# Minibinder mutations at an aromatic loop of a Larkinella DUF2147 protein

The surface covered by the binder was a largely aromatic, hydrophobic loop and the neighbouring strands of a DUF2147 domain-containing protein from Larkinella. The binder was a helical miniprotein of 94 residues. All complexes were modelled, and all binding outcomes were predictions drawn from them rather than measurements.

Target sequence: MKKKQKILWFLLPALLPFLTGISSSLSANRIVGIWESVDKDLRIEMQEEKDHQFVGKVVWFYCPPGTPPMEQCLDSENPDPALRSRSWLGLRVVEKLTYQGENKWGGGKVYDPNTGHTFDTEVRLVSLDQLNVRGYWKFVWLGRSLQFKRVQ

Starting binder: SLKVEEIEKEFKKLLKNEKELSESDEGREEWNKILKKLDGLNEDEAKEAIDMFIRVLKKEFPDITEGPVVFVLEVIADRVKNEAIKKYIEEVVQ

Predicted structure:
């Protein structure tokens, strides 16, 4: 009785999907936190949403002398006139990002409030404390990358 | 020029094979070869090449807007070493 139950319970194919699911969730959440650009002029907070997607929100950015204070910088280049009065602070500049295995997240969008343009994005965790955010058009190789360091 | 015509053929091939080449090492390698050929262009060829990129993008993607076109040119300018190309791109996008 117990020996047959142990053999049935130890069938690797039935157990592997369960363990893989837990490992995927823990692995996917490694990008959660606050990240500062290597030029130290932008901080984004990466957060998990309920549908297993990740969002990146602007939580701070450098305001050079002679420009509006951070709280007064508006999304004025947005193609939708109804959105132009919203602040850069709290903007969802990365959206719909999903874990794709290993150190890669993709399928998402990145929004550049300087131009009002949205591109596809690929995000890579170079190390636990170093993040690469790439925006691209059509082809991953037609893109630009921004490097971040973890601050939280 | 013959150099620009060769680059045009290679670029069109990459654009038409979007699904097969867009996320592959092969696509990245072919793009890098195009960028290297751009580094070898003289001033007149550089202008011809950039005008070619704009024309090909608009032909292959009829609904393309100015944003993606400018973005692609900026990607090229970031990657090439050829100052004539960088200068002409700056003139075109400004």
């Amino acid at each position: 009785m117990k020996k047959k139950q142990k053999i049935l319970w130890f069938l690797l194919p039935a157990l592997l999907p369960f363990l893989t699911g837990i490992s995927s969730s823990l692995s996917a959440n490694r990008i959660v936190g606050i990240w500062e650009s290597v030029d130290k002029d932008l901080r984004i907070e990466m957060q998990e949403e309920k549908d297993h997607q990740f969002v990146g929100k602007v939580v701070w950015f450098y305001c050079p002398p002679g420009t509006p204070p951070m709280e007064q910088c508006l999304d004025s280049e947005n193609p939708d006139p109804a959105l132009r009065s919203r602040s850069w602070l709290g903007l969802r500049v990365v959206e719909k990002l999903t874990y794709q295995g290993e150190n890669k997240w993709g399928g998402g969008k990145v929004y550049d409030p300087n131009t009002g343009h949205t591109f596809d994005t690929e995000v890579r965790l170079v190390s636990l404390d170093q993040l690469n955010v790439r925006g691209y058009w059509k082809f991953v190789w037609l893109g630009r990358s921004l490097q971040f360091k973890r601050v939280q | 020029s013959l150099k620009v015509e060769e680059i045009e053929k290679e670029f069109k091939k990459l654009l038409k094979n979007e699904k097969e080449l867009s996320e592959s090492d092969e696509g990245r390698e072919e793009w890098n070869k195009i960028l290297k050929k751009l580094d070898g262009l003289n001033e007149d060829e550089a202008k011809e090449a950039i005008d070619m990129f704009i024309r090909v993008l608009k032909k292959e993607f009829p609904d393309i807007t100015e944003g993606p076109v400018v973005f692609v040119l900026e990607v090229i300018a970031d990657r090439v070493k050829n100052e004539a190309i960088k200068k002409y791109i700056e003139e075109v996008v400004q």

The target loop ran from Trp137 to Leu142. Every residue numbered above 100 here belongs to the target, and the rest belong to the binder. Each design was made from and compared with the incumbent, the best design so far, initially the starting binder.

## Leu15Ile and Glu18Ile

Leu15 and Glu18, in the binder's first helix, both rested against target Phe139. For this variant, binding was expected to be weaker than the incumbent's, and neither mutation was kept.

Both isoleucines still met Phe139, and Ile18 also reached Lys138. The contacts did not explain the loss, although two β-branched residues may have suited the helix poorly.

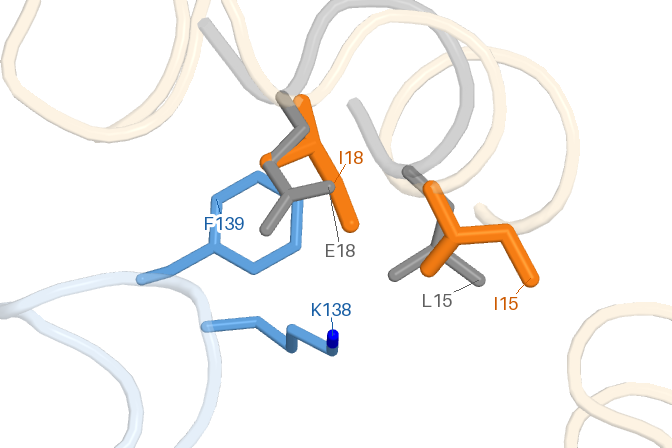
Leu15Ile and Glu18Ile beside target Lys138 and Phe139, with old side chains gray, new ones orange and target residues blue. Each close-up shows one of several predicted models, with close polar atoms joined by dashes; the discussion ignores those that don't recur across predictions.

## Glu18Trp and Val75Trp

Glu18 touched Phe139, while Val75, in the fourth helix, lay against target Leu142, Gly143 and Arg144. When binding was examined, the predicted result was a loss relative to the incumbent.

Trp18 added Lys138. Trp75 left Gly143 and Arg144 for Trp141, hydrogen-bonding to its backbone, while binder Leu14 and Leu21 lost their Trp141 contacts. The added bulk probably shifted the binder on the loop.

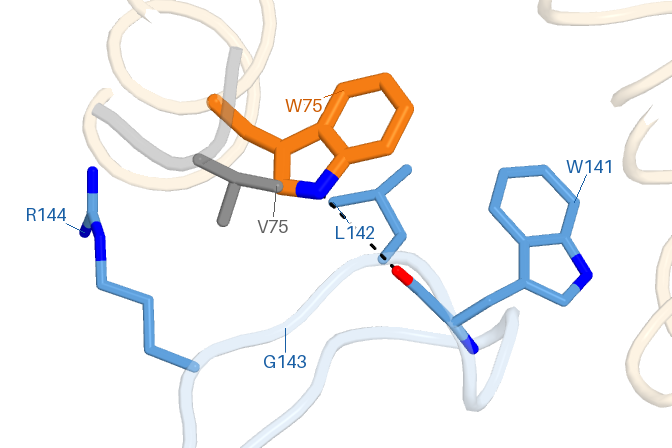
Val75Trp with target Trp141, Leu142, Gly143 and Arg144.

## Leu14Trp and Phe61Arg

Leu14, in the first helix, contacted target Trp141, and Phe61, in a binder loop, covered Trp137 and Lys138. Given these mutations, the design was expected to fall far short of the incumbent in binding.

No reliable binding arrangement emerged, so new contacts could not be read. Crowding at Trp141 or a positive charge beside Lys138 could have been responsible.

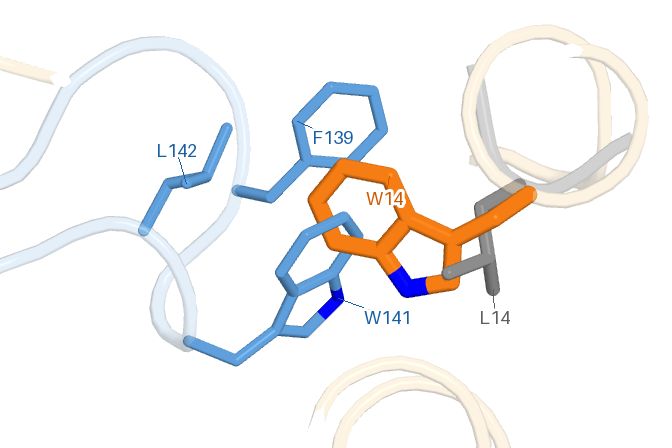
Leu14Trp, laid onto the earlier design's pose, with target Phe139, Trp141 and Leu142.

## Leu15Glu and Asp78Asn

Leu15 leaned on Phe139, and Asp78, in the fourth helix, formed a salt bridge with target Arg144. On evaluation, this design was predicted to bind far more weakly than the incumbent.

Both new residues only grazed those partners, and Leu14 and Leu21 lost Trp141. Giving up a hydrophobic contact and a charge pair together probably outweighed a new salt bridge between binder Glu23 and target Lys104.

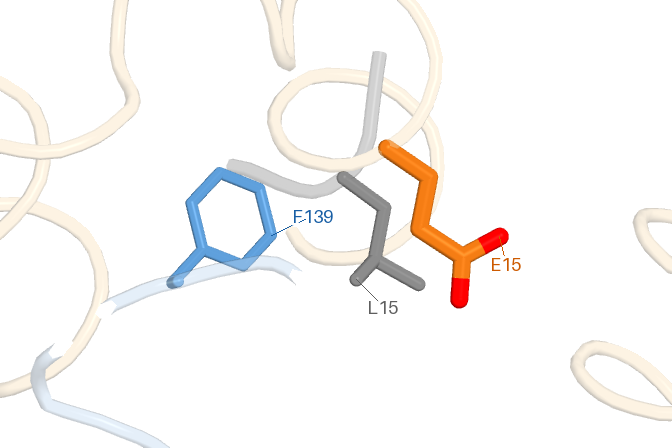
Leu15Glu next to target Phe139.

## Leu57Val and Phe61Tyr

Leu57, in the third helix, shared Trp137 with Phe61, which also touched Lys138. The main point about this pair was that it weakened the modelled interaction.

Both positions kept their partners, and Tyr61 added a hydrogen bond to Trp137. However, binder Ile64 lost Trp137 and Val72 lost Leu142, suggesting that the bond did not repay the looser packing nearby.

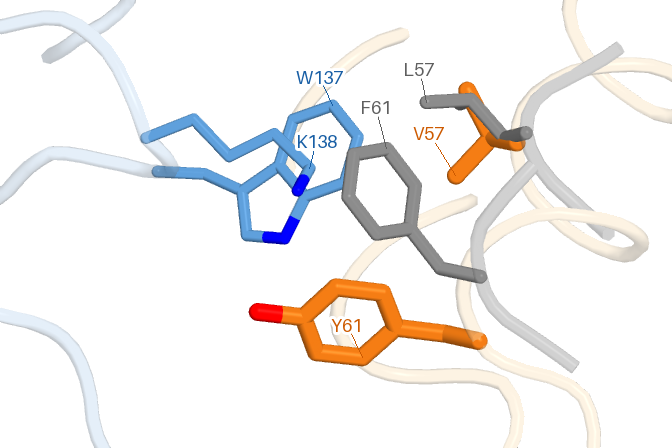
Leu57Val and Phe61Tyr with target Trp137 and Lys138, the old binder laid onto the new pose.

## Leu14Phe and Glu18Leu

Leu14 and Glu18 sat against Trp141 and Phe139, respectively. For this design, expected binding was far weaker than the incumbent's.

The replacements held those contacts and Leu18 added Lys138, but binder Leu15 and Ser22 came off Phe139, and Leu21 lost its backbone hydrogen bond to Trp141. The new side chains may have disturbed how the first helix met the loop.

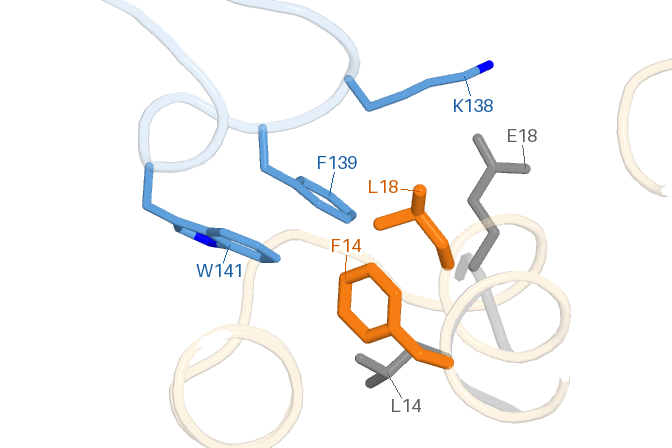
Leu14Phe and Glu18Leu with target Lys138, Phe139 and Trp141, the old binder laid onto the new pose.

## Ile64Arg and Pro68Asp

Ile64, in a binder loop, and Pro68, early in the fourth helix, both bordered Trp137. The computed result for binding was a large loss relative to the incumbent.

Arg64 and Asp68 still touched Trp137, and Glu18 gained a salt bridge to Lys138, so contacts alone offered no explanation. Partly burying charged groups against the indole ring may have been costly.

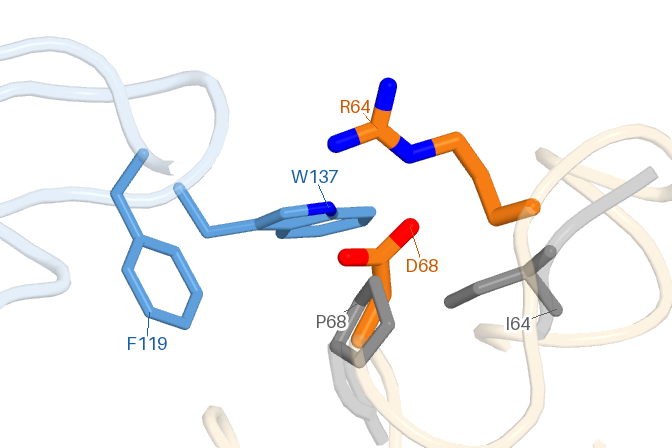
Ile64Arg and Pro68Asp near target Phe119 and Trp137.

## Phe61Leu and Pro68Leu

Phe61 lay over Trp137 and Lys138, with Pro68 also against Trp137. With leucine at both positions, the variant was expected to fall short of the incumbent in binding.

Leu61 kept both partners and Leu68 added target Phe119, but binder Phe71 lost Tyr136. Leucine may have covered Trp137 less well than a flat ring, or Leu68 may have nudged Phe71.

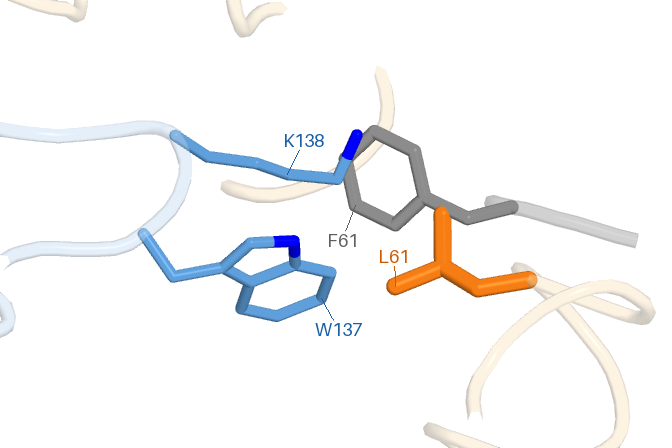
Phe61Leu beside target Trp137 and Lys138.

## Ser22Thr and Arg28Leu

Ser22, in the loop after the first helix, touched Phe139 and shared a backbone hydrogen bond with target Val140. Arg28, in the second helix, only brushed Trp141. This design was predicted to bind about as strongly as the incumbent, which stayed in place.

Leu28 settled against Trp141 and Phe61 reached Phe139, while Thr22 had no stable contact and the Leu21 hydrogen bond disappeared. The gains and losses plausibly cancelled.

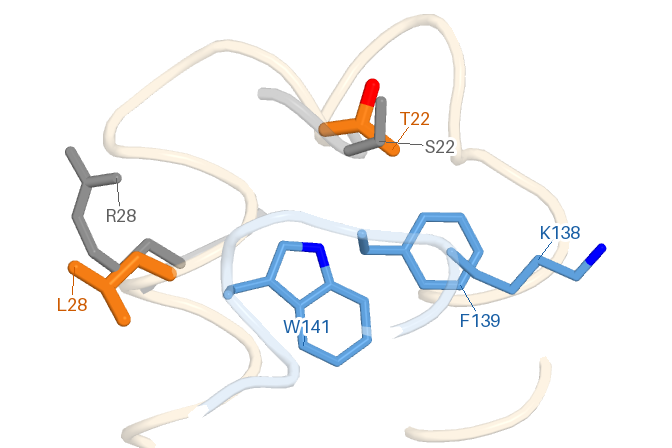
Ser22Thr and Arg28Leu with target Lys138, Phe139 and Trp141.

## Arg28Val and Phe71Val

Arg28 made only glancing contact with Trp141, whereas Phe71, in the fourth helix, spanned target Phe119, Tyr136, Trp137, Gly143 and Arg144. Together, these mutations greatly weakened the predicted interaction.

Val28 met Trp141, but Val71 retained only Phe119, and Val75 lost Arg144. Removing the broad ring was the likelier cause, though it was not tested alone.

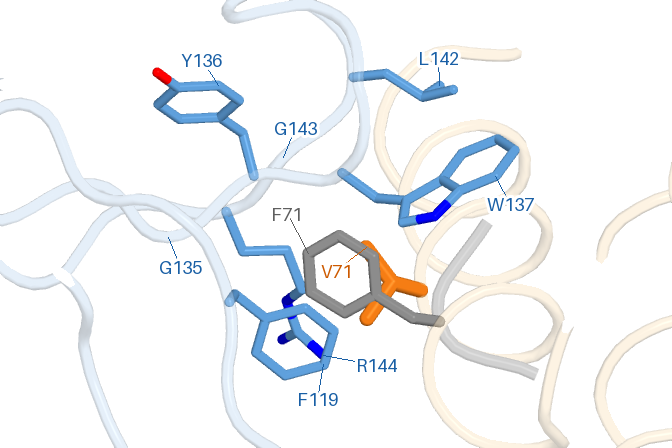
Phe71Val among target residues including Phe119, Tyr136, Trp137, Gly143 and Arg144.

## Glu23Ile and Trp31Asp

Glu23, in a binder loop, touched Val140, and Trp31, in the second helix, covered Trp141 and Leu142. For this variant, binding was expected to be much weaker than the incumbent's.

Ile23 found no lasting partner. Asp31 hydrogen-bonded to Trp141 but lost Leu142, and the backbone bonds from Leu21 and Ser22 vanished. A small carboxylate was probably poor cover for this hydrophobic patch.

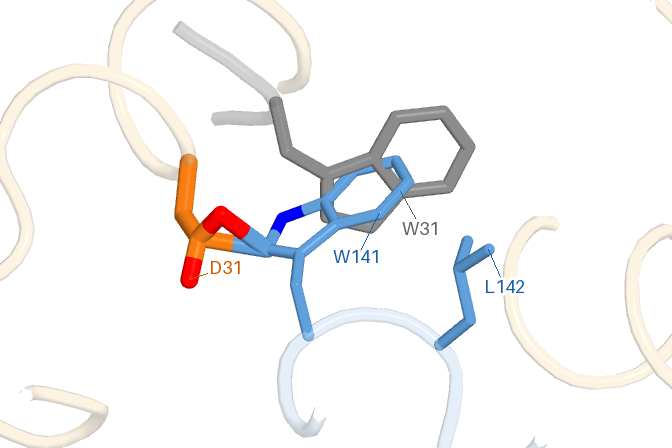
Trp31Asp beside target Trp141 and Leu142.

## Trp31Thr and Pro68Tyr

Trp31 contacted Trp141 and Leu142, and Pro68 contacted Trp137. Examined for binding, the design showed a predicted loss relative to the incumbent.

Tyr68 kept Trp137, added Phe119 and hydrogen-bonded to the backbone of target Thr118. Thr31 scarcely reached Leu142, while Leu14 lost Trp141 and Val72 lost Leu142. The new strand contacts apparently could not offset thinner packing around the loop.

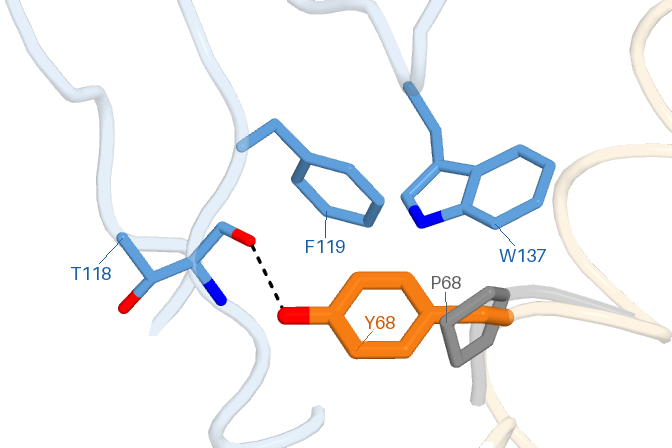
Pro68Tyr with target Thr118, Phe119 and Trp137.

## Glu18Gln and Ser22Gly

Both original residues touched Phe139, and Ser22 also bonded to the Val140 backbone. Given these mutations, the variant was expected to roughly equal the incumbent in binding, and it was not adopted.

Gln18 stayed on Phe139, Gly22 kept only the backbone bond, and Phe61 gained Phe139. That bond needed no side chain, which may explain why glycine was tolerated.

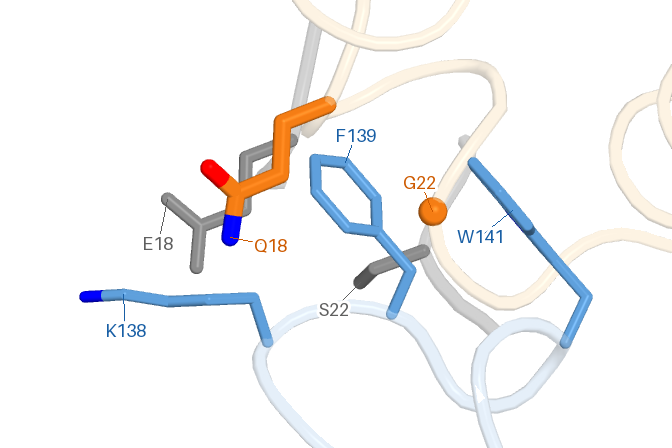
Glu18Gln and Ser22Gly with target Lys138, Phe139 and Trp141.

## Arg28Thr and Phe61Leu

Arg28 skimmed Trp141, while Phe61 pressed against Trp137 and Lys138. Once evaluated, this design was predicted to bind far more weakly than the incumbent.

The replacements made similar contacts, but Leu57 lost Trp137, and the backbone bonds from Leu21 and Ser22 were gone. Both designs carrying Leu61 had now fared worse, suggesting that the phenyl ring helped seat the target loop, although neither isolated it.

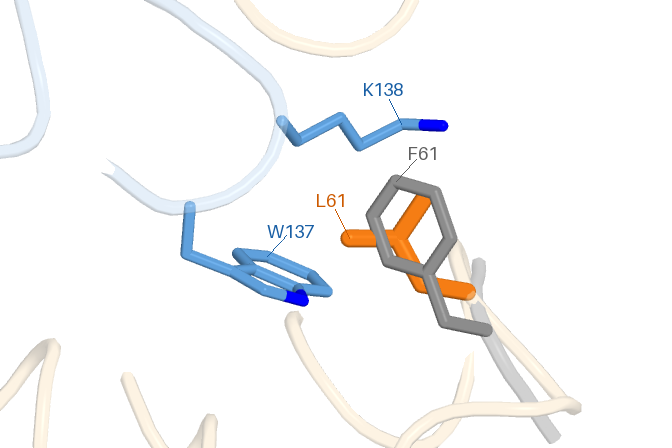
Phe61Leu with target Trp137 and Lys138.

## Val72Ser and Val75Met

In the fourth helix, Val72 touched Trp137 and Leu142, and Val75 touched Leu142, Gly143 and Arg144. The effect of this pair was to weaken the modelled interaction sharply.

Met75 kept its partners, but Ser72 hardly reached its own, and Phe71 lost Arg144. A small polar residue probably left a hydrophobic space underfilled, though methionine may also have contributed.

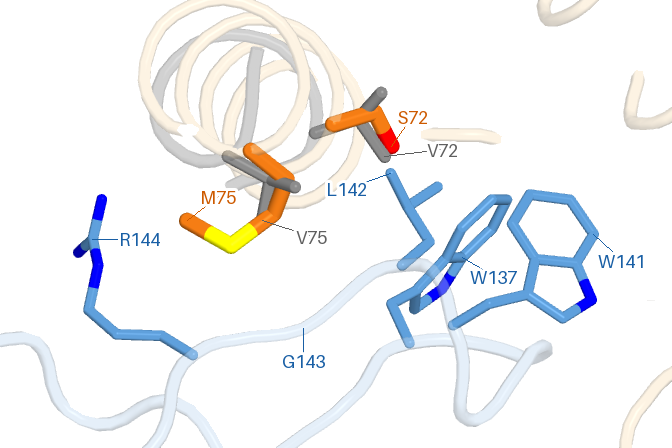
Val72Ser and Val75Met with target Trp137, Trp141, Leu142, Gly143 and Arg144.

## Ile64Leu and Phe71Trp

Ile64 flanked Trp137, and Phe71 bridged that residue and the adjoining strands. Expected binding for this design was far weaker than the incumbent's.

Leu64 kept Trp137. Trp71 gained target Gly135 and a hydrogen bond to the Leu142 backbone, but lost Trp137. Valine had lost that contact too, suggesting that phenylalanine fitted better than either the smaller or the larger replacement.

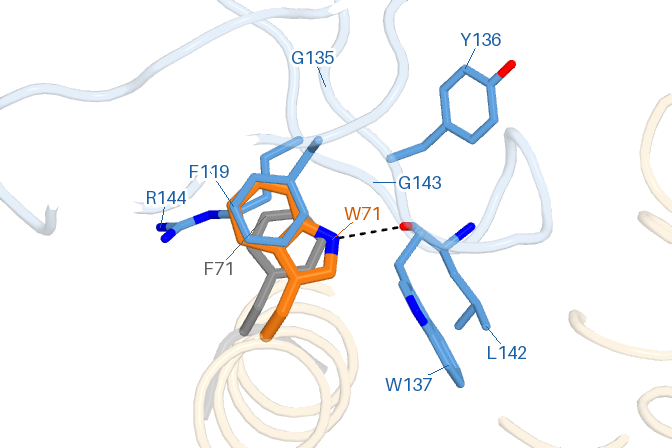
Phe71Trp among target residues including Phe119, Gly135, Trp137 and Leu142.

## Glu18Gln and Pro68Gln

Glu18 rested on Phe139 and Pro68 on Trp137. The predicted result for binding was a gain over the incumbent, and both mutations were carried forward.

The glutamines kept those partners and Phe61 gained Phe139, while Ser22 lost its Val140 bond and Leu57 lost Trp137. These contacts did not clearly explain the gain. The earlier parity of Glu18Gln with Ser22Gly pointed tentatively to Gln68, whose neutral, flexible side chain may have suited the edge of Trp137, but neither mutation was isolated.

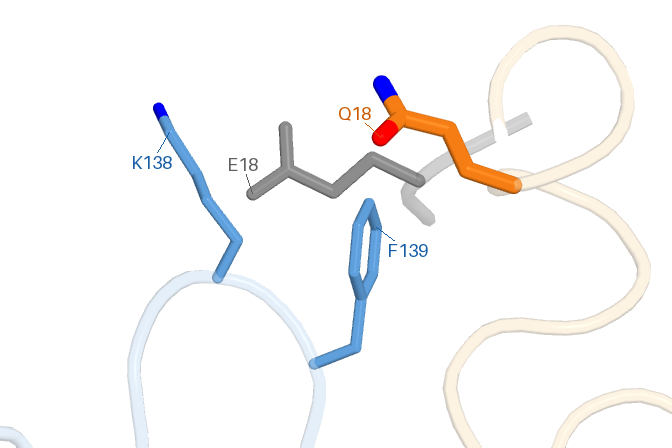
Glu18Gln beside target Lys138 and Phe139.

## Glu23Asp and Gly67Tyr

In the new incumbent, Glu23 only grazed Val140, and Gly67, in the fourth helix, scarcely met target His117. Given these mutations, the variant was expected to surpass the incumbent in binding, and both were kept.

Asp23 made no persistent contact, while Tyr67 lay against His117 and Phe119. The ring probably helped by extending the interface over the strand, although a contribution from Asp23 could not be excluded.

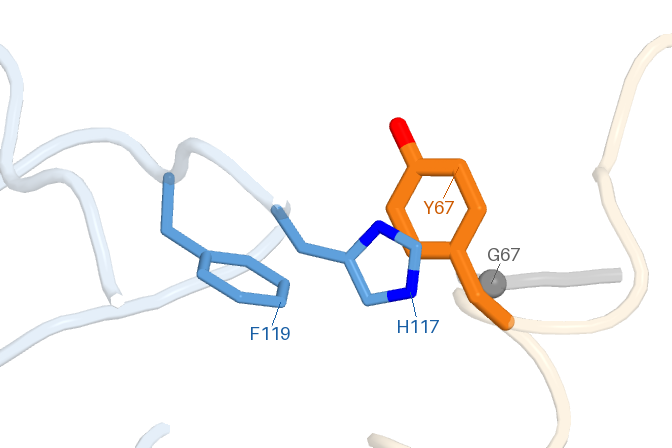
Gly67Tyr with target His117 and Phe119.

## Glu18Gln, Glu23Asp, Gly67Tyr and Pro68Gln together

The best design overall carried these four mutations. Its predicted binding was far better than the starting binder's, and its interface was modelled with confidence.

Final binder: SLKVEEIEKEFKKLLKNQKELSDSDEGREEWNKILKKLDGLNEDEAKEAIDMFIRVLKKEFPDITEYQVVFVLEVIADRVKNEAIKKYIEEVVQ

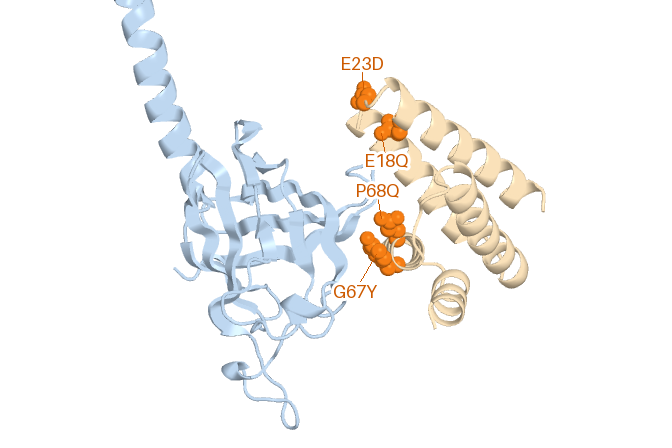
The whole final complex, with the target pale blue, the binder pale orange and the side chains that differ from the start as orange spheres.

## What the predictions favored

The predictions favored close hydrophobic cover of the target loop. Binder Phe61, Ile64 and Val72 surrounded Trp137, Leu15 met Phe139, Leu14 and Trp31 held Trp141, and Trp31, Val72 and Val75 covered Leu142. On the strands, they favored phenylalanine at 71, an aromatic ring at 67 against His117 and Phe119, and acidic residues at 74 and 78 paired with Arg144, though Glu74 was never varied. Neutral, polar glutamine suited 18 and 68, with Gln18 hydrogen-bonding to Trp141 in the final model.

Because mutations came in pairs, preferences at single positions remained inferences. The predictions disfavored designs that put charge at 15, 31, 61 or 64, shrank 31, 71 or 72, enlarged 14, 71 or 75, made 18 hydrophobic, or replaced Phe61. New hydrogen bonds did not rescue designs that lost packing. The favored binder kept its nonpolar fit around the loop and added aromatic contact where the neighbouring strand had been left largely uncovered.